Side-chain replacements in a minibinder against a RelE/ParE family toxin

The target is a type II toxin-antitoxin system RelE/ParE family toxin from Methanohalophilus.

Target sequence: MDLYTFIECLANIDKSQLHYTAHFIKRWEARLSYYFSEIDDIYDVIANQTPVGILIQDEGKFKVHYTIDVVYDLIIVLSIKRLNPFEISLVTSYKQRANRRVREDEKSD

Starting binder: QLFPKPMREVAEKGGRYVYLLKPVIAKNRNAAIKEGSDYVKKMYPDADLKKVSNTEFQVKDKKTGEIYKANITPVGPNKVHIYLEYIKKQ

The two are predicted to dock like this:
């Protein structure tokens, strides 16, 4: 699937198109409970927030960057589970310093 | 600002990283695409722009030889995202 087609599909995603395990939920709660109350909050981020950047890792695997506060971005790692219908799997999620998304940069916006 | 250095480093290693320049909301999809196109032209007045399609421009920085892709991605009936990707340096 092309990157820009993926972005369009992701922007229009329904909750039933997201898949995750109990293990993912435990890691999400352990890492991000300061920012989020429940797992459904991750759907709200994906469906309603504008990504600030997207890194393509491998075929069908994407690191999607969202703003979480003035210091940190939320990184959600997604994989394509299937195309027809479009479904994705949540691989992992974590926070990362926003001003240095990949590494130190000489300028910022 | 030109382009964040880390995205260039990813592209030089054969990876792909797109950076969001701006979301655009307009009265309909075609208007949003047009505003996105106008934004790309305004942001890079000193660049050689090549229209690849209604939603894609090649942007060549004459001073550095750097080549970028600007993509206007529909994300709703009246909304687009404008992404920038560093491609290479000639």
């Amino acid at each position: 699937m092309d990157l820009y087609t993926f972005i369009e599909c992701l922007a229009n995603i329904d909750k039933s198109q997201l898949h995750y395990t109990a293990h993912f939920i435990k890691r999400w709660e352990a890492r991000l409970s300061y920012y989020f109350s429940e797992i459904d909050d991750i759907y709200d981020v994906i469906a309603n927030q504008t990504p600030v950047g997207i890194l393509i890792q491998d075929e069908g695997k994407f690191k999607v960057h969202y703003t979480i506060d003035v210091v940190y971005d939320l990184i959600i790692v997604l994989s394509i589970k299937r195309l027809n219908p479009f479904e994705i799997s949540l691989v992992t999620s974590y926070k990362q310093r926003a001003n240095r998304r990949v590494r130190e940069d000489e300028k910022s916006d | 600002q030109l382009f964040p250095k880390p995205m260039r480093e990813v592209a030089e290693k054969g990876g792909r990283y797109v950076y969001l320049l701006k979301p655009v909301i307009a009265k309909n999809r075609n208007a949003a695409i047009k505003e996105g196109s106008d934004y790309v032209k305004k942001m890079y007045p000193d660049a050689d722009l090549k229209k690849v399609s209604n939603t894609e421009f090649q942007v060549k920085d004459k001073k550095t030889g750097e080549i970028y892709k600007a993509n206007i991605t529909p994300v709703g009936p009246n909304k687009v995202h404008i992404y920038l990707e560093y491609i290479k340096k000639q």

All structures and changes in binding described here are predicted, not measured.

We begin with p.Lys5Gln + p.Arg16Ser + p.Tyr83Arg. In the binder, loop residue Lys5 has no steady contact, Arg16 on strand 1 lies against target Leu3 and Ile56, and Tyr83 on strand 5 meets target Tyr4 and Ile7. With these replacements, binding is expected to fall sharply relative to the start. No reliable pose emerges. Lost hydrophobic packing is a plausible cause, though no single replacement can be blamed.

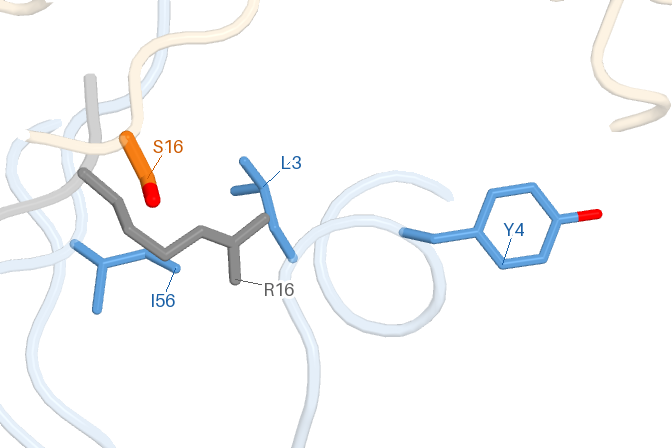
The p.Arg16Ser site beside target Leu3, Tyr4 and Ile56, with the old side chain gray, the new one orange and target residues blue. Each close-up shows one of several predicted models, with close polar atoms joined by dashes; the text goes by what most predictions agree on, which may be fewer bonds.

Next, p.Gly76Lys alters a strand 4 glycine with no steady target contact. The binder bearing it is predicted to stick far better than the start, and becomes the best design so far. The pose shifts, Lys76 grazes target Ala11 and Asn12, and binder Lys69 leaves target Tyr4. Lysine's reach may help, but such light contacts hardly explain so large a gain.

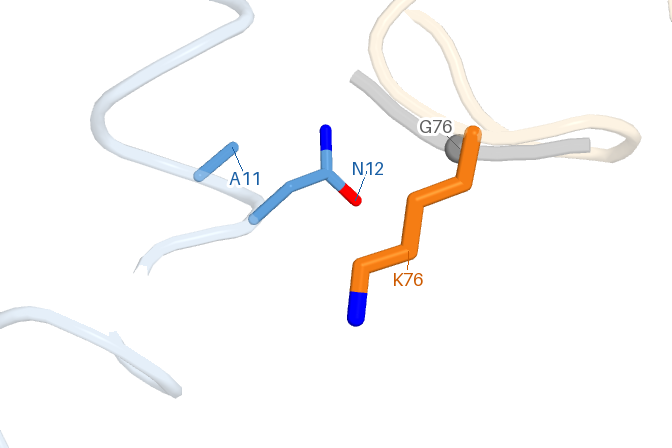
The p.Gly76Lys site with target Ala11 and Asn12.

Now look at p.Arg16Phe + p.Tyr17Phe on strand 1. Arg16 packs against target Ile56 and shares a backbone hydrogen bond with it, while Tyr17 rests on target Ile54 and Leu55. The predicted call is much weaker binding. The model finds no dependable pose, perhaps because this stretch needs some of the polar groups removed.

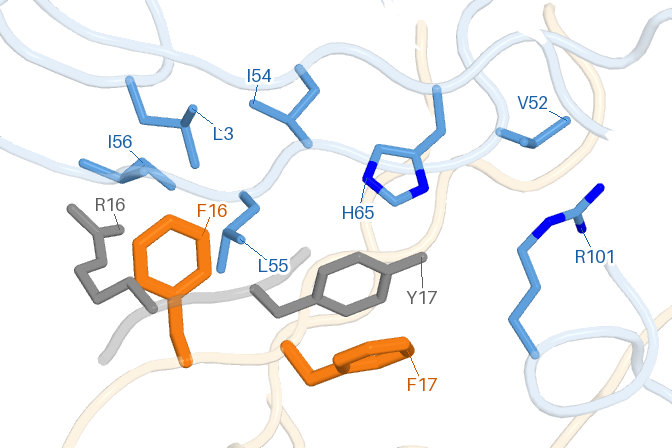
The p.Arg16Phe + p.Tyr17Phe mutant laid onto the earlier pose, near target Leu3, Ile54, Leu55 and Ile56.

In p.Val18Tyr + p.Asn71Val + p.Lys76Gln, strand 1 residue Val18 starts against target Leu3 and Ile54. On strand 4, Asn71 touches target Tyr4, and Lys76 grazes target Ala11 and Asn12. In prediction, this mutant looks like a long step backward. Tyr18 also reaches target Ile56, Val71 keeps its partner and Gln76 forms hydrogen bonds, but binder Tyr17 loses target Ile54. Crowding at position 18 may outweigh the added bonds.

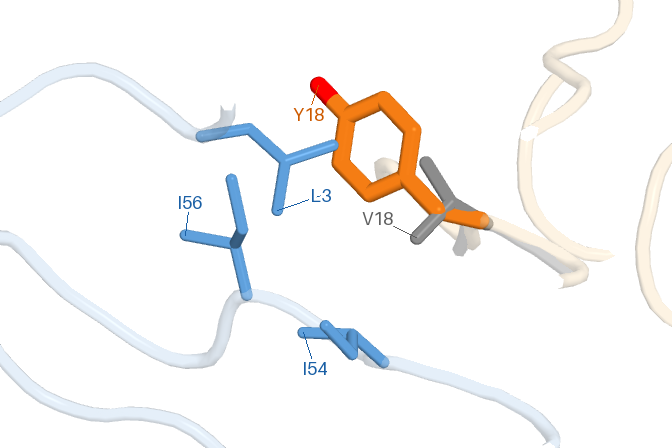
The p.Val18Tyr site with target Leu3, Ile54 and Ile56.

The mutant p.Glu9Arg + p.Leu21Ser + p.Tyr44Trp changes Glu9 in helix 1 and Tyr44 in a loop, neither in steady contact, and Leu21 on strand 1, which brushes target Thr50. Binding is expected to decrease relative to the best design so far. Arg9 engages target Arg103, but the binder shifts, losing packing against target Val52, Ile54 and Ala11. Trading hydrophobic contacts for a hold on a target loop seems unfavorable.

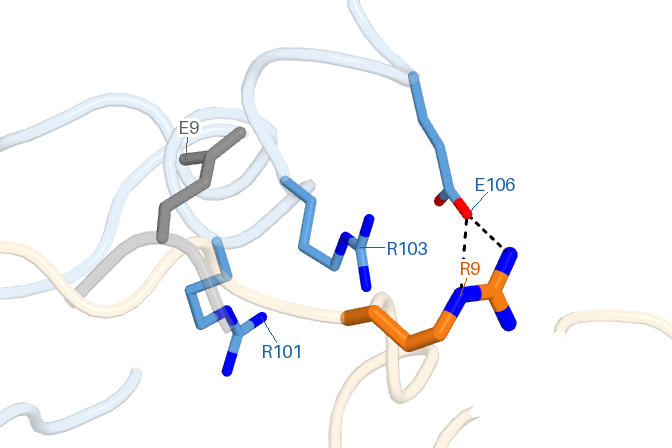
The p.Glu9Arg site with target Arg101, Arg103 and Glu106, the old binder laid onto the new pose.

With p.Arg16Gly, the side chain lying against target Ile56 is removed. This binder is modelled to stick far worse than the best design so far. The backbone hydrogen bond survives but the packing does not, and flexible glycine may also loosen the strand.

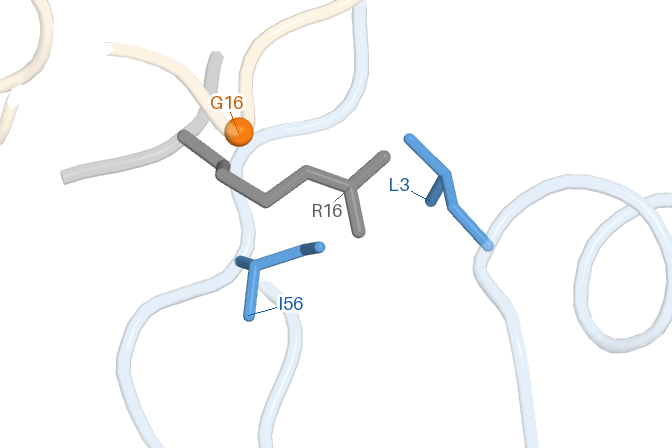
The p.Arg16Gly site with target Leu3 and Ile56.

Consider p.Leu21Phe, where the leucine only skims target Thr50. The predicted call is essentially no change. Phenylalanine skims the same residue, suggesting that extra bulk has little to grip here.

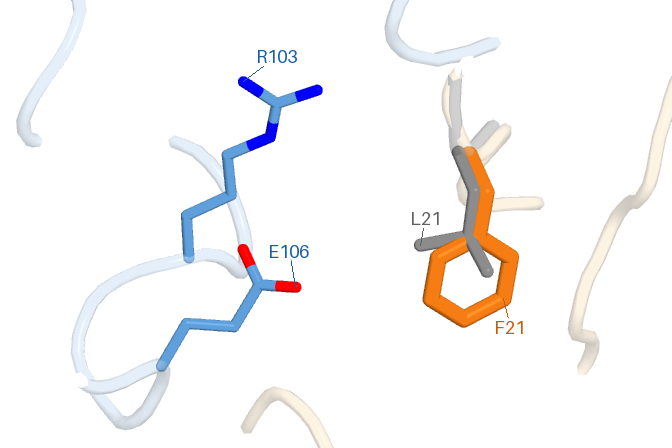
The p.Leu21Phe site with target Arg103 and Glu106.

In p.Tyr19Trp + p.His81Ala + p.Tyr83Phe, strand 1 residue Tyr19 lightly touches target Val52, Arg101 and Arg103. On strand 5, His81 meets target Ile7 and Thr50, and Tyr83 covers target Leu3, Tyr4 and Ile7. As modelled, the mutant looks like an improvement, and all three replacements are carried forward. In a shifted pose, Trp19 grazes target Val52 and Gly53, Ala81 just reaches target Thr50, and Phe83 keeps target Tyr4 and Ile7. A smaller residue 81 may let the binder settle better, but the contributions cannot be separated.

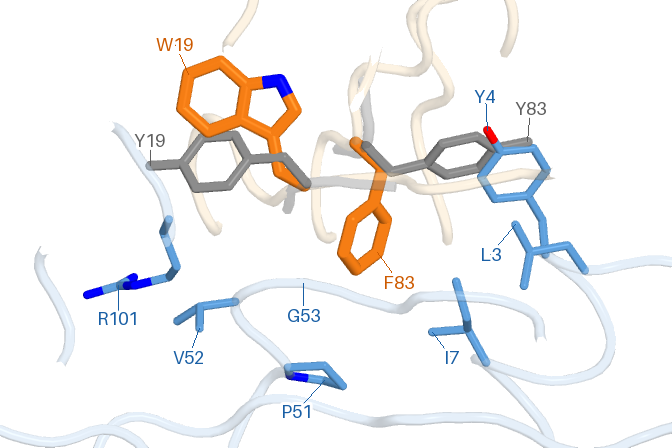
The p.Tyr19Trp and p.Tyr83Phe sites near target Tyr4, Ile7, Val52 and Gly53.

Next comes p.Lys5Leu + p.Tyr17Asn + p.Lys79Arg. Lys5 brushes target Asp105, Tyr17 rests on target Ile54 and Leu55, and Lys79 on strand 5 hydrogen-bonds to target Thr50. Binding is expected to stay about level. Leu5 has no steady partner, Asn17 keeps only target Leu55, and Arg79 loses the hydrogen bond. New packing of binder Trp19 against target Leu55 and His65 may compensate.

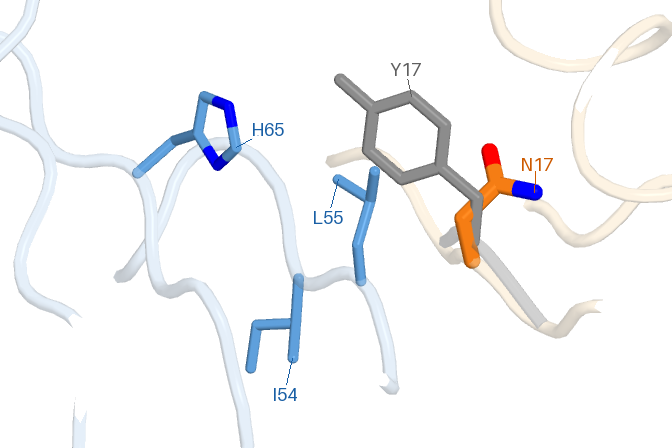
The p.Tyr17Asn site with target Ile54, Leu55 and His65.

Taken alone, p.Val18Tyr replaces the valine seated against target Leu3 and Ile54. The binder is predicted to stick far worse than the best design so far. Tyr18 adds target Ile56, but the pose moves and the salt bridge from binder Arg29 to target Glu8 breaks. The ring is probably too large for a site that suits compact, strand-favoring valine.

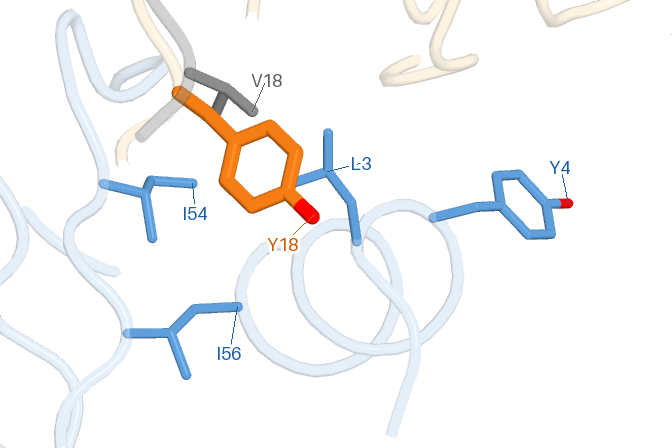
The p.Val18Tyr site with target Leu3, Tyr4, Ile54 and Ile56.

Turn to p.Thr73Lys on strand 4, where threonine sits against Tyr4 and Ile7 of a target helix. The predicted call is a large loss of binding. Lys73 keeps only target Tyr4, and the shifted binder loses contacts with target Glu8 and Ala11. A long, charged side chain likely fits poorly against this hydrophobic patch.

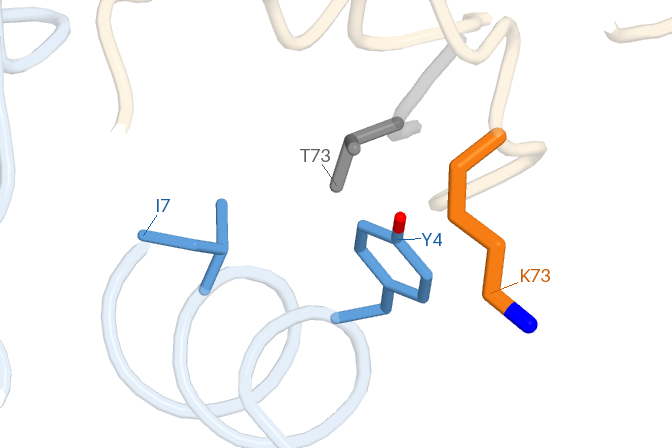
The p.Thr73Lys site with target Tyr4 and Ile7.

In p.Lys5Asp + p.Asn71Phe, the old lysine grazes target Asp105 and the asparagine leans on target Tyr4. The computed result looks like a wash. Asp5 makes no steady contact, while Phe71 stays on target Tyr4. That tyrosine trades binder Phe83 and Glu85 for a hydrogen bond with binder Glu56, so gains and losses may cancel.

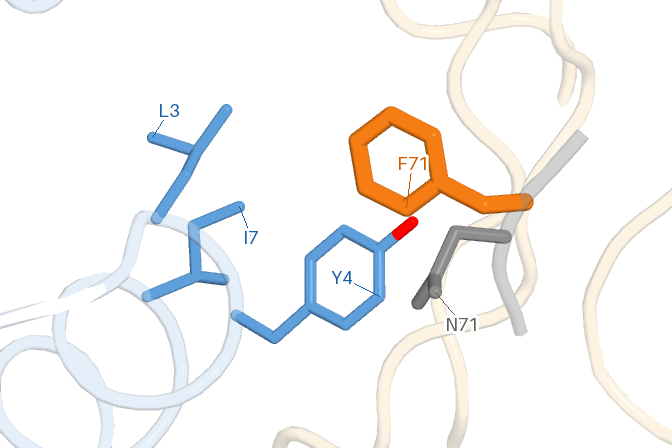
The p.Asn71Phe site with target Leu3, Tyr4 and Ile7.

The replacement p.Val10Tyr enlarges a helix 1 residue touching target Leu55. Binding is expected to remain roughly level with the best design so far. Tyr10 keeps that contact and hydrogen-bonds to the backbone of target Ile56, but an accompanying shift in pose may offset the benefit.

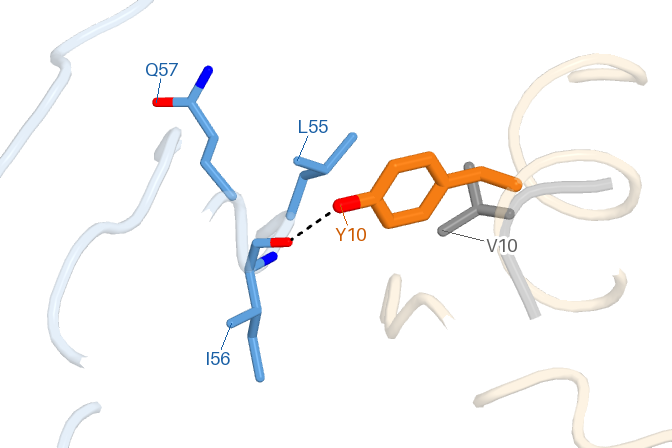
The p.Val10Tyr site with target Leu55, Ile56 and Gln57.

Now take p.Val10Leu + p.Val18Glu + p.Leu20Phe. Val10 meets target Leu55, Val18 meets target Leu3 and Ile54, and Leu20 on strand 1 lies across target Thr50, Pro51 and Val52. This binder is predicted to stick far worse. No trustworthy pose is found. Burying a charge at position 18 is a likely cost, though the other replacements may contribute.

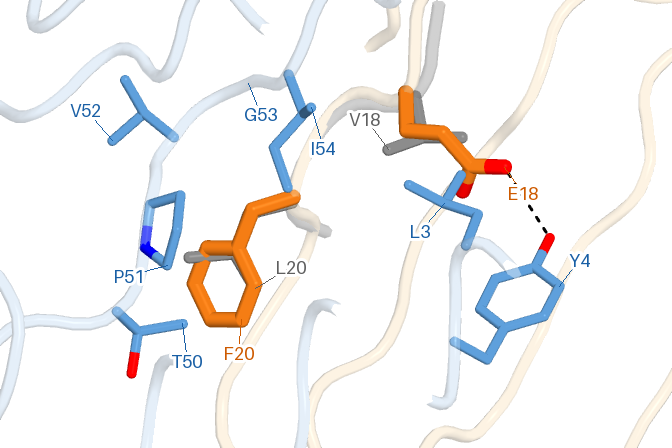
The p.Val18Glu and p.Leu20Phe sites near target Leu3, Thr50, Val52 and Ile54.

On strand 5, p.Lys79Arg + p.Phe83Met changes the lysine bonded to target Thr50 and the ring against target Tyr4 and Ile7. The predicted call is reduced binding. Arg79 merely brushes target Asn48, and although Met83 adds target Leu3, the binder moves and loses its salt bridge to target Glu8. Since Arg79 appeared earlier in a neutral mutant, the missing ring is the likelier cause.

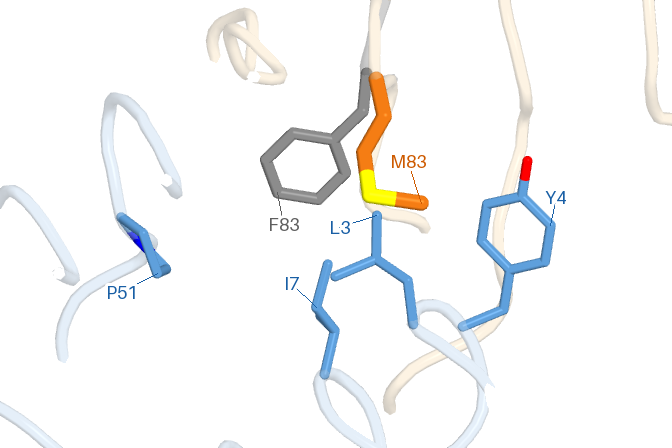
The p.Phe83Met site with target Leu3, Tyr4, Ile7 and Pro51.

With p.Lys76Tyr, we replace a lysine that now hydrogen-bonds to the backbones of target Ala11 and Ala47. In prediction, the mutant looks like a step backward. Tyr76 packs against target Ala11 and Asn48 and bonds to the backbones of target Ala47 and Asn48, while binder Val75 loses its hydrogen bond to target Asn12. Lysine's flexible, charged tip may suit these backbone carbonyls better.

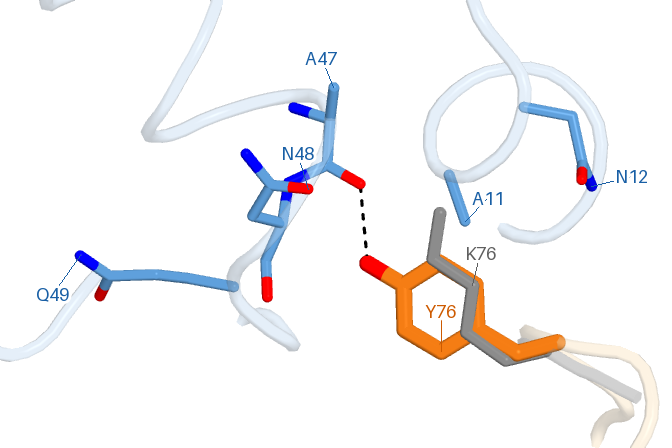
The p.Lys76Tyr site with target Ala11, Asn12, Ala47 and Asn48.

In p.Pro6Asn + p.Arg16Asn + p.Asn71Met, helix 1 residue Pro6 skims target Glu106, Arg16 covers target Leu3 and Ile56, and Asn71 touches target Tyr4. Binding is expected to decrease. In the shifted pose, Asn6 grazes target Asn99 and Met71 keeps its partner, but Asn16 misses target Leu3. The shorter reach at position 16 may be responsible.

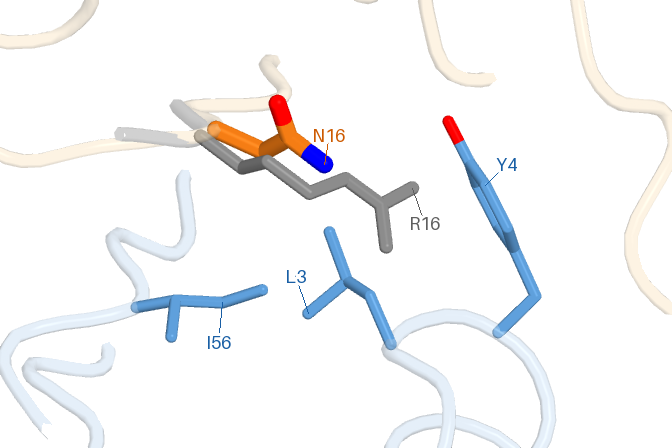
The p.Arg16Asn site with target Leu3, Tyr4 and Ile56.

By itself, p.Arg16Phe puts a ring where arginine lies along target Leu3 and Ile56. The binder is modelled to stick far worse than the best design so far. Phe16 keeps those contacts and the backbone bond, while binder Val10 leaves target Leu55. The contacts explain little, so arginine's charge or flexibility may matter.

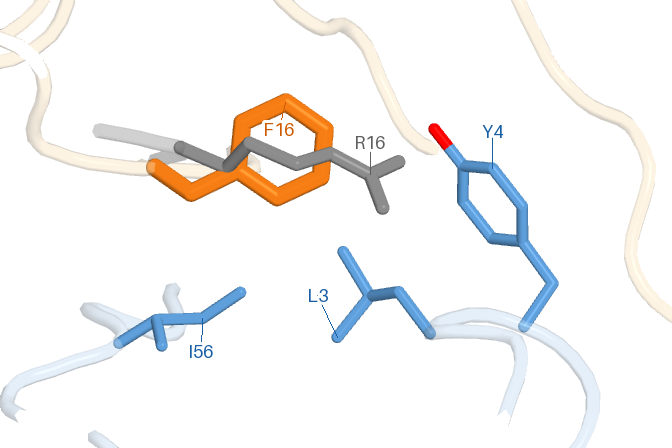
The p.Arg16Phe site with target Leu3, Tyr4 and Ile56.

Consider p.Pro6Asn + p.Phe83Tyr, where Pro6 skims target Glu106 and Phe83 rests on target Tyr4 and Ile7. The predicted call is enhanced binding, and both replacements are kept. Asn6 has no steady contact. The restored Tyr83 packs against target Ile7 and Ile54 and hydrogen-bonds to the backbone of target Pro51. Its hydroxyl is a plausible source of the gain, though no mutant isolates it.

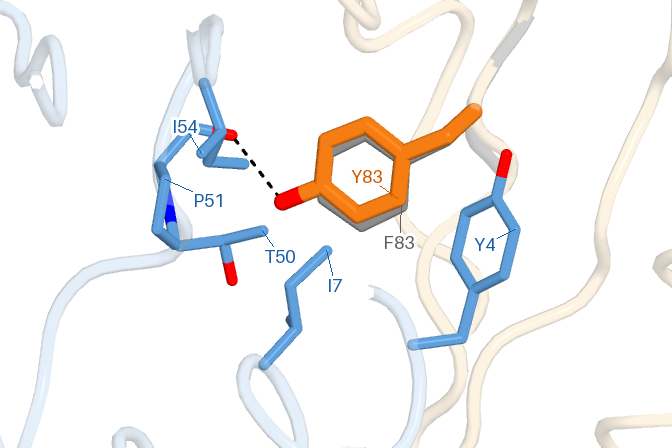
The p.Phe83Tyr site with target Tyr4, Ile7, Pro51 and Ile54.

The best design overall carries p.Pro6Asn + p.Tyr19Trp + p.Gly76Lys + p.His81Ala. Its interface is confidently modelled, and it is predicted to bind far better than the start.

Final binder: QLFPKNMREVAEKGGRYVWLLKPVIAKNRNAAIKEGSDYVKKMYPDADLKKVSNTEFQVKDKKTGEIYKANITPVKPNKVAIYLEYIKKQ

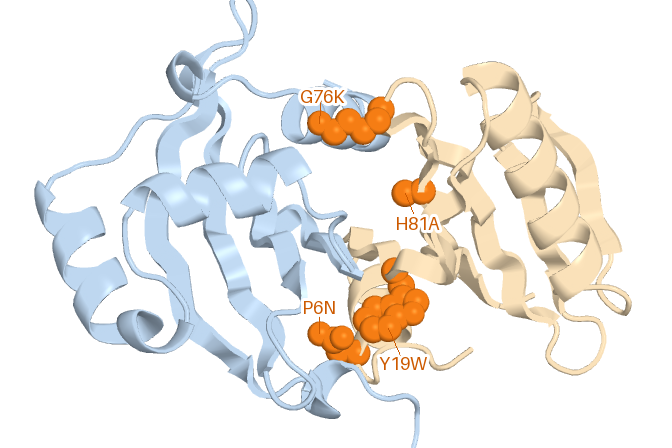
The whole final complex, with the target pale blue, the binder pale orange and side chains that differ from the start as orange spheres.

Against this target, the predictions favor a binder strand whose positions 16, 18 and 20 pair backbone to backbone with target Ile56, Ile54 and Val52. They prefer arginine at 16 and compact valine at 18, with leucine retained at 20. Across the target helix bearing Tyr4, Ile7 and Ala11, they favor small Thr73, a lysine at 76 that reaches the target backbone, and an aromatic residue at 83, probably best as tyrosine. Binder Arg29, Lys79 and Glu85 add polar links to target Glu8, Thr50 and Tyr4, respectively.

Binder positions 5, 10, 21 and 71 appear more tolerant. The predictions argue against glycine or phenylalanine at 16, bulk and probably charge at 18, lysine at 73 and tyrosine at 76. Extra contacts are not expected to help when they pull the binder away from the target's strand and helix.